Target, guanylate kinase from Eubacteriales: MTASPNKKGTLFVLSGPSGAGKGTLIQRVFELDNSFYYSVSATTREMREGEQDGVNYFFLTREKFEELINKNELLEYTEFCGNYYGTPTRMIDEKLNNGISVILEIETDGASQIKKKRPDCKSIFILPPSYEVLAHRLKKRNTETEEKIQRRLARAKEELLEAEKYDFKVINDELETAAQELLDILKNN

Starting design, a 63-residue minibinder: MSEEQAERVEAALAEIARELREEGVTPFMIRMYERVFMRLIEEYPELEDMTVDEYMEFARDFL

The binder's second helix lay across the site, reaching target G23, I26 and Q27 at one end and target F80 and Y85 at the other. Along the way it met target R45, R48 and E105. The first helix rested against target F80 and C81, while the C-terminal tail lay near target S18, G19 and R137. All structures and outcomes here are computed predictions, and none was checked by experiment.

In trial 1, A6R/M38E was predicted to bind more weakly than the starting design, which remained the parent, the best design so far. Binder A6 had sat against target C81, and binder M38 against the rings of target F80 and Y85. Both replacements put charge at largely nonpolar contacts, a plausible cost, but the variant could not be placed reliably and their effects were not separated.

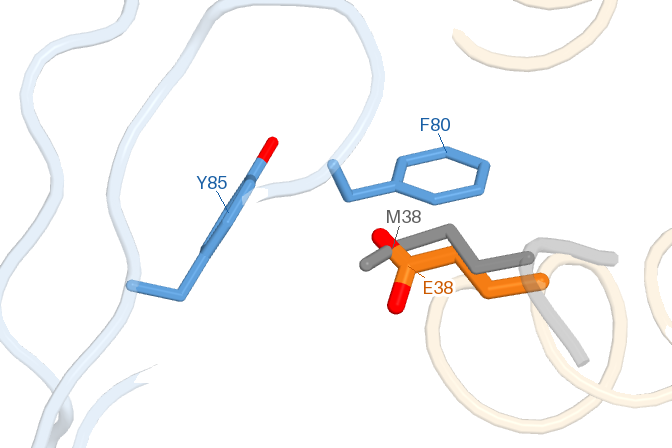
M38E beside target F80 and Y85, with the old side chain in gray, the new one in orange and target residues in blue. Each close-up shows one of several predicted models, with close polar atoms joined by dashes; some don't hold up in repeat predictions, and the text doesn't count them.

Trial 2, R21P, also weakened predicted binding. From the first helix, binder R21 had hydrogen-bonded to the backbone of target E49 and touched target G50. Proline cannot donate that bond and tends to disrupt helices. Either effect could have mattered, though no dependable model of the complex emerged.

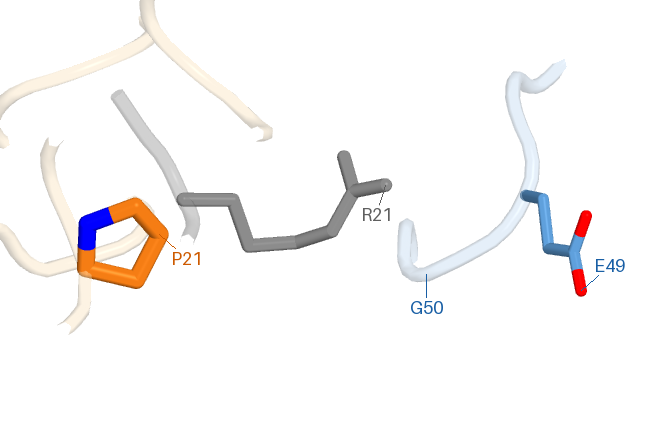
R21P beside target E49 and G50.

The A6L/E46D variant of trial 3 was predicted to bind more weakly than the parent. Binder A6 had contacted target C81, and binder E46, in the third helix, had leaned on target K148. Leucine may have crowded the former contact, or the shorter aspartate may have fallen short of the latter. The new arrangement was too uncertain to tell.

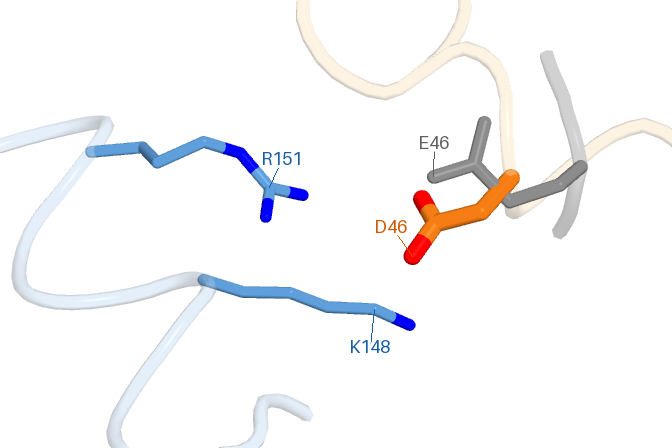
E46D near target K148 and R151.

Trial 4 combined E10K/D61E, and predicted binding was weaker. In the parent, binder E10 formed a salt bridge with target R48, while binder D61 paired with target K140 and lay against target R137. Lysine reversed a charge beside an arginine, and glutamate lengthened an acid that already reached its partner. Without a trustworthy pose, both remained possible causes.

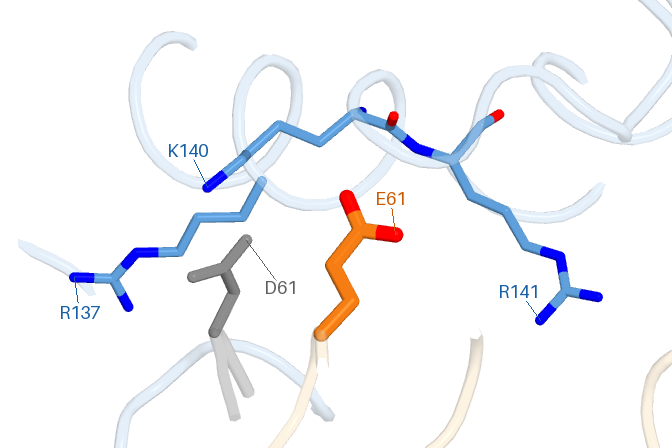
D61E laid onto the parent's pose, with target R137, K140 and R141.

With M38R alone, in trial 5, the binder was predicted to bind more weakly. Its new contacts could not be established, but methionine had fitted against target F80 and Y85. Together with the glutamate in trial 1, this suggested that the aromatic patch preferred a nonpolar side chain to a charge of either sign.

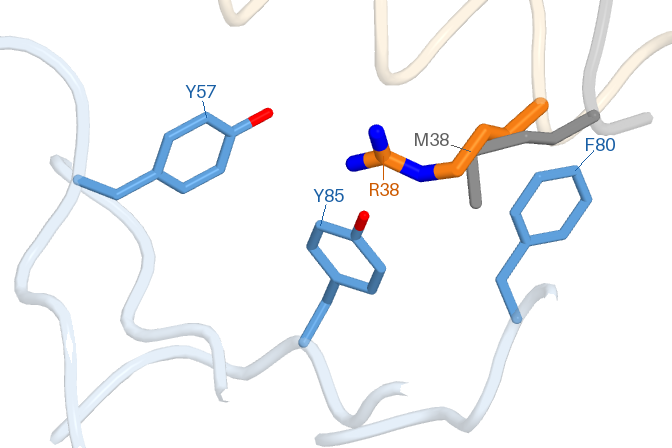
M38R among target Y57, F80 and Y85.

Trial 6 introduced F62R, which was predicted to bind more tightly and became the parent. In the binder's tail, F62 had nestled among target S18, G19, R137 and L138, whereas the arginine only grazed G19. Binder A14 gained contact with target R48, binder Y44 lost its packing against target R152, and binder L63 lost its backbone-to-backbone hydrogen bonds with target G23 and T24. These contacts did not readily explain the gain.

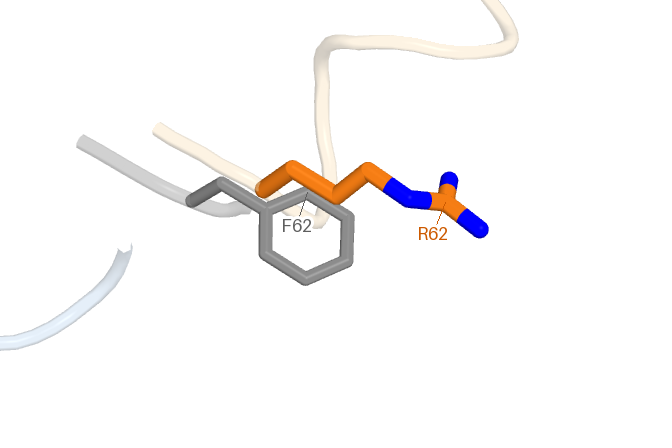
F62R, with the old binder laid onto the new pose and no target residue close enough to draw.

In trial 7, M32V/E34A/E42F was predicted to bind much more weakly than the new parent. All three positions lay in the binder's second helix. M32 had touched target G23 and E105, and E42 had touched target F80. Binder E34 had formed salt bridges with target R45 and R48 and a hydrogen bond with target Y57. Alanine could sustain none of that polar network, making E34A a likely contributor, but it was never tried alone and the variant had no reliable placement.

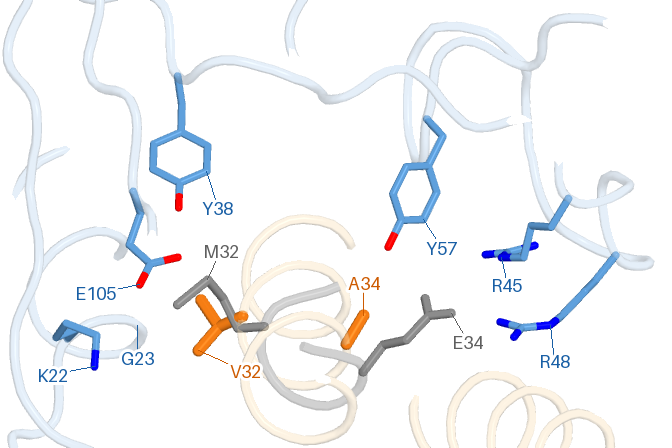
M32V and E34A laid onto the parent's pose, with target K22, G23, Y38, R45, R48, Y57 and E105.

Predicted binding was far weaker for V9A/M29N in trial 8. Binder V9 had rested against target F80 and C81, and binder M29 against target G23 and Q27. Alanine offers less nonpolar surface than valine, and asparagine is shorter and more polar than methionine. Packing may therefore have suffered at both places, although the resulting complex was unresolved.

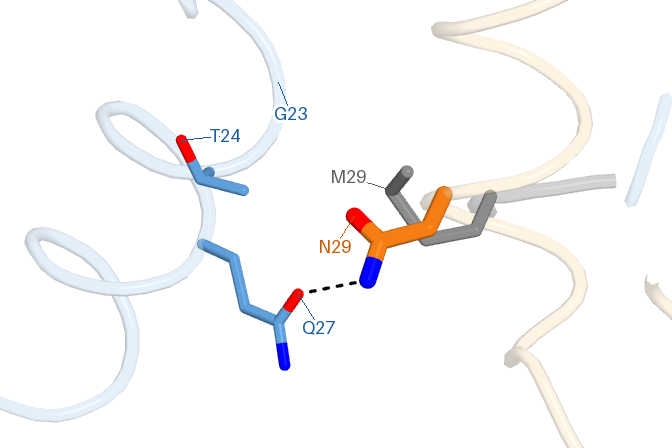
M29N beside target G23, T24 and Q27.

Trial 9, L13E/F28L, gave a variant expected to bind much more weakly, with no clear position on the target. Binder L13 had only brushed target R48 and F80, while binder F28 had lain against target I26 and Q27. Losing the aromatic ring may have loosened that contact. A charge at position 13 might also have disturbed packing within the binder itself.

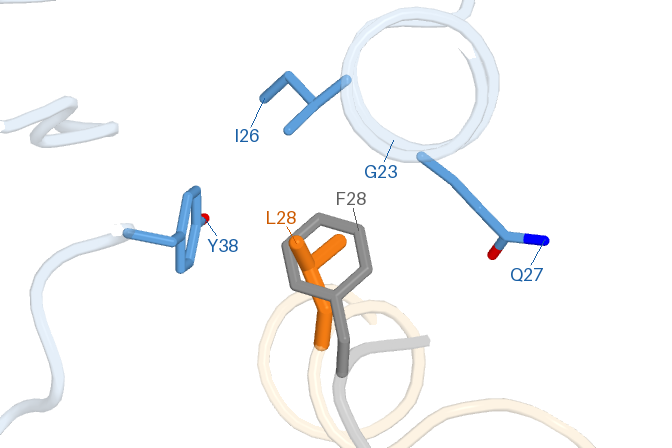
F28L with target G23, I26, Q27 and Y38.

For P27L/M32W in trial 10, the prediction was weaker binding. Binder P27, near the start of the second helix, had met target V55, and binder M32 had met target G23 and E105. Both replacements added bulk and could have crowded these spots, but the modelled complex was too doubtful to show a clash.

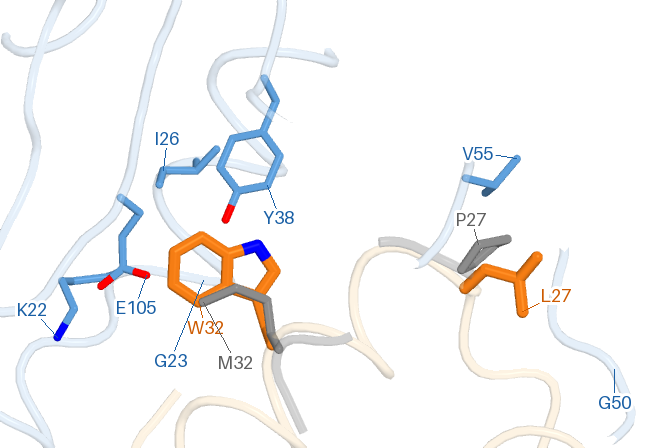
M32W and P27L with target K22, G23, I26, Y38, G50, V55 and E105.

Trial 11 paired A6V/E10K and was predicted to bind more weakly. The parent's contacts here were binder A6 with target C81 and binder E10 with target R48, and the variant's could not be assigned. Arginine, leucine and valine at position 6 had now all appeared in losing variants, as had lysine at position 10 twice. That was consistent with limited room by target C81 and repulsion from target R48, though neither position was changed alone.

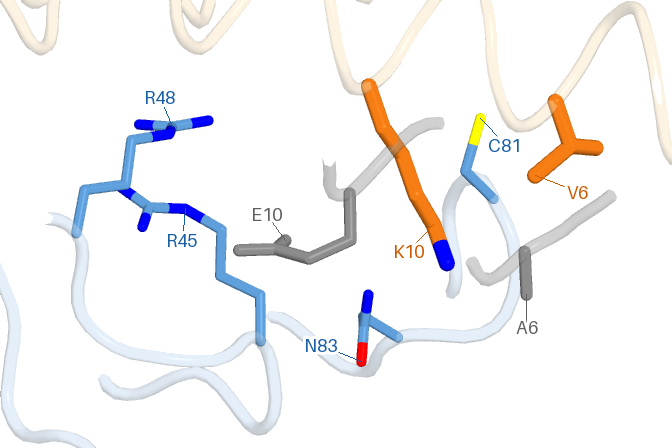
E10K and A6V near target R45, R48, C81 and N83.

R31S, in trial 12, left predicted binding about the same and was not carried forward. Binder R31 had hydrogen-bonded to the backbones of target S39 and N56 and rested on target Y57. Serine kept a bond to N56 and touched both N56 and Y57. The pose shifted: among other changes, target I26 traded binder F28 for binder M32, and binder R35 exchanged a hydrogen bond to the backbone of target E105 for one to target S41. The long side chain seemed dispensable, perhaps because its neighbors compensated.

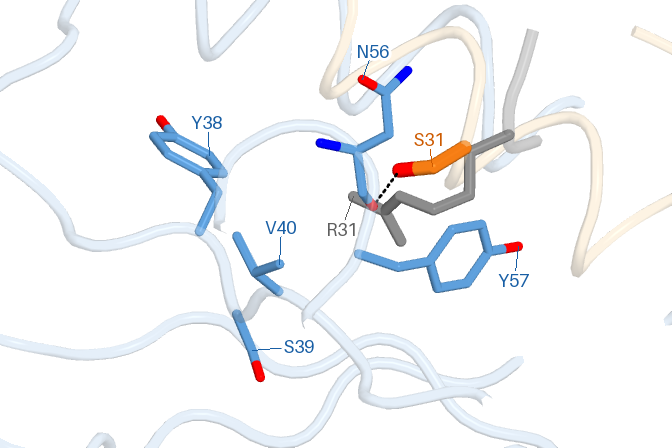
R31S among target Y38, S39, V40, N56 and Y57.

In trial 13, L13R/M32S was predicted to bind far more weakly. Binder L13 had made only glancing contact with target R48 and F80, and binder M32 had reached target G23 and E105. No credible pose was obtained, but serine may have been too short to fill the methionine's space. As in trial 9, a charge at position 13 accompanied a large loss, hinting at a structural role for the leucine.

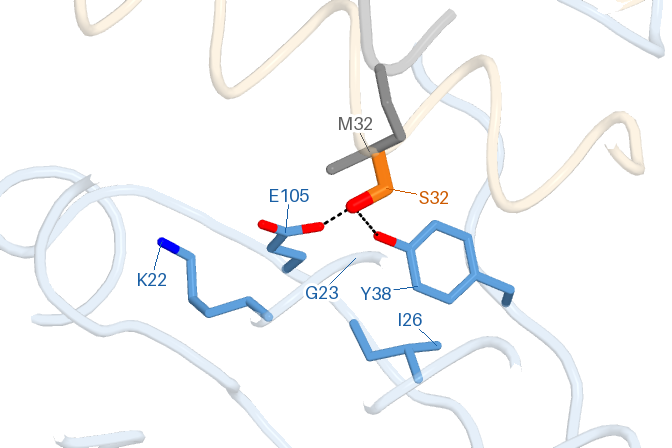
M32S with target K22, G23, I26, Y38 and E105.

Trial 14, E7R/E23R, was predicted to bind much more tightly, and both replacements passed into the parent. Neither of these first-helix positions held a steady target contact before or after. Elsewhere, binder E10 gained contact with target C81, binder R31 gained a hydrogen bond to the backbone of target V55, and binder E42 lost contact with target F80. Such modest changes did not account for so large a gain. Exchanging two acids for two bases may have altered long-range electrostatics or the binder's own stability.

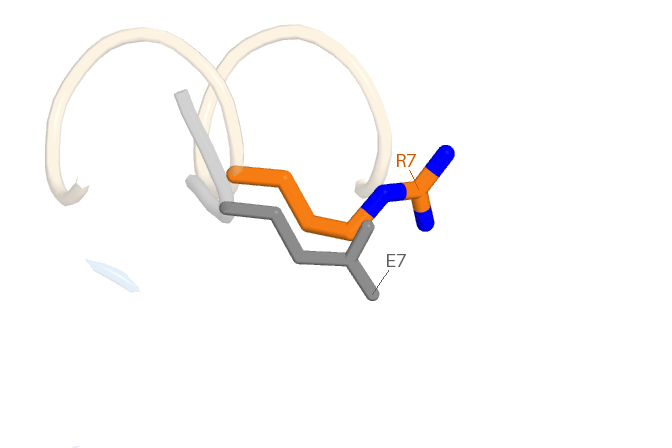
E7R, with no target residue near enough to be shown.

With E10V/M32R/L63I in trial 15, predicted binding tightened, and all three replacements were kept. Binder M32 had by then touched only target G23. Arginine retained that contact and added a hydrogen bond to target Y38 and a salt bridge with target E105, suggesting that a long, positively tipped side chain suited this spot. Binder V10 gave up the salt bridge to target R48 but stayed against target C81. The backbone hydrogen bond from binder position 63 moved from target G21 to G23, and binder R31 lost its bond to target N56. R32 offered the most visible explanation, but its share was not isolated.

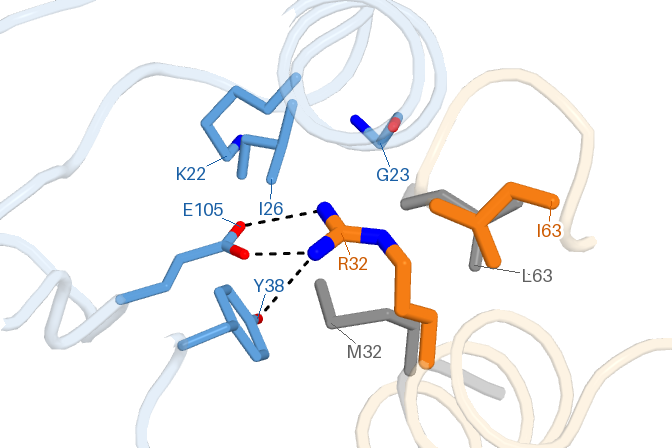
M32R and L63I with target K22, G23, I26, Y38 and E105.

Trial 16, R32I/E43S/E57V, was predicted to bind much more weakly. Binder I32 merely skimmed target E105, losing the arginine's salt bridge and its contacts with target Y38 and G23. Binder E43 had been in faint contact with target K148 and R151, and binder E57, in the fourth helix, had held target R141 through a salt bridge and a backbone hydrogen bond. Neither S43 nor V57 made a lasting contact, and the bridge from binder E46 to target K148 also disappeared. The lost charge pairs probably outweighed new contacts from binder T26 and M29.

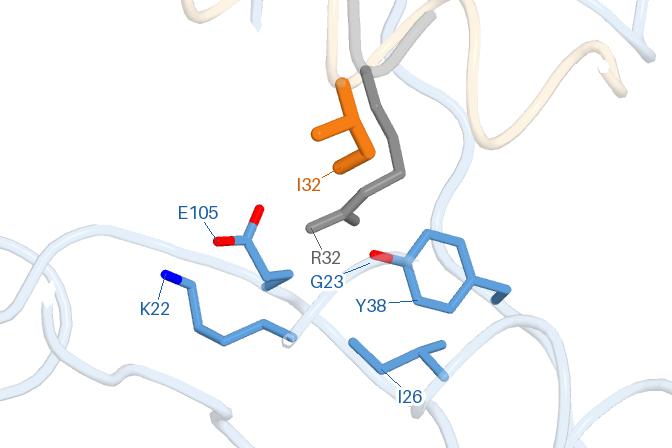
R32I with target K22, G23, I26, Y38 and E105.

In trial 17, R60Y was predicted to bind about as tightly as the parent, which stayed unchanged. Binder R60 had placed a positive charge near target R141, and tyrosine lay against that residue instead. Removing the apparent repulsion brought no clear benefit, so it may have cost little in the first place.

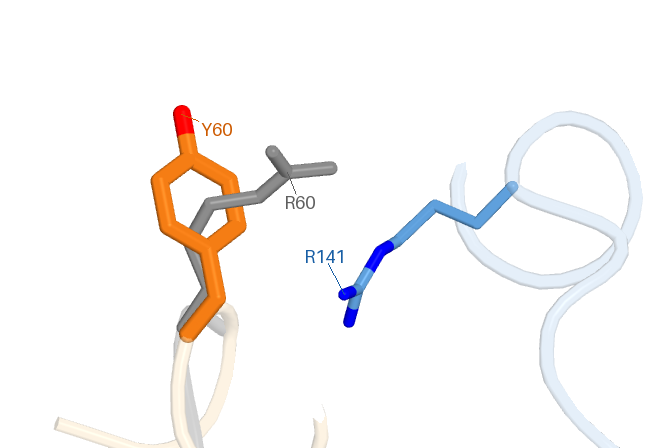
R60Y beside target R141.

P27L/D61T/R62A, in trial 18, made predicted binding much weaker. Binder P27 had contacted target V55. In this parent, binder D61 formed salt bridges with target R141 and R152 and a backbone hydrogen bond with target G19, while binder R62 paired with target E144 and lay against target R152 despite their like charges. Stripping the tail of these charges was a plausible cause. However, the variant's placement was uncertain, and P27L had also been part of the loss in trial 10.

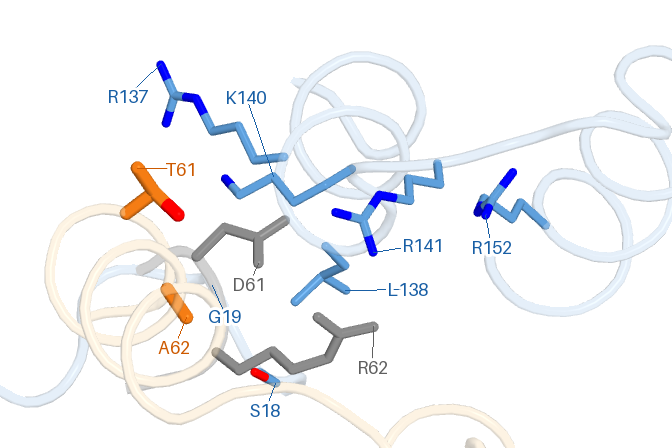
D61T and R62A with target S18, G19, R137, L138, K140, R141 and R152.

The best design overall came from trial 15. It carried E7R/E10V/E23R/M32R/F62R/L63I, had a confidently modelled interface and was predicted to bind much more tightly than the start.

Final sequence: MSEEQARRVVAALAEIARELRERGVTPFMIRRYERVFMRLIEEYPELEDMTVDEYMEFARDRI

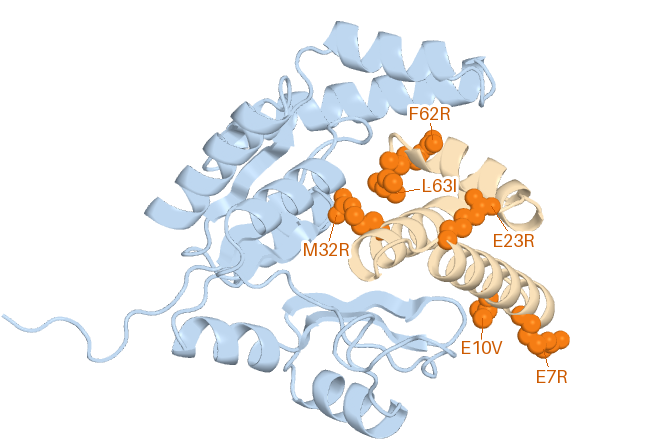
The whole final complex, with the target in pale blue, the binder in pale orange and side chains that differ from the start as orange spheres.

The predictions favored a binder that covered target F80, C81 and Y85 with nonpolar side chains: a small one at position 6, valine at 9 and 10, isoleucine at 41 and, on the most direct evidence, methionine at 38. They also favored keeping binder P27 against target V55, F28 against target I26 and Q27, and R21 by the backbone of target E49. Around these contacts, the preferred design matched charges, with binder R32 at target E105, E34 at target R45 and R48, E46 at target K148, E57 and D61 at target R141, and R62 at target E144. Arginines at binder positions 7 and 23 helped as a pair without steady target contact, while positions 31 and 60 tolerated serine and tyrosine, respectively.

The predictions disfavored proline at binder position 21 and charge at 38. Less certainly, because the replacements came in combinations, they argued against added bulk at 6, lysine at 10, charge at 13, a short side chain or tryptophan at 32, and removal of the charges at 34, 57, 61 and 62.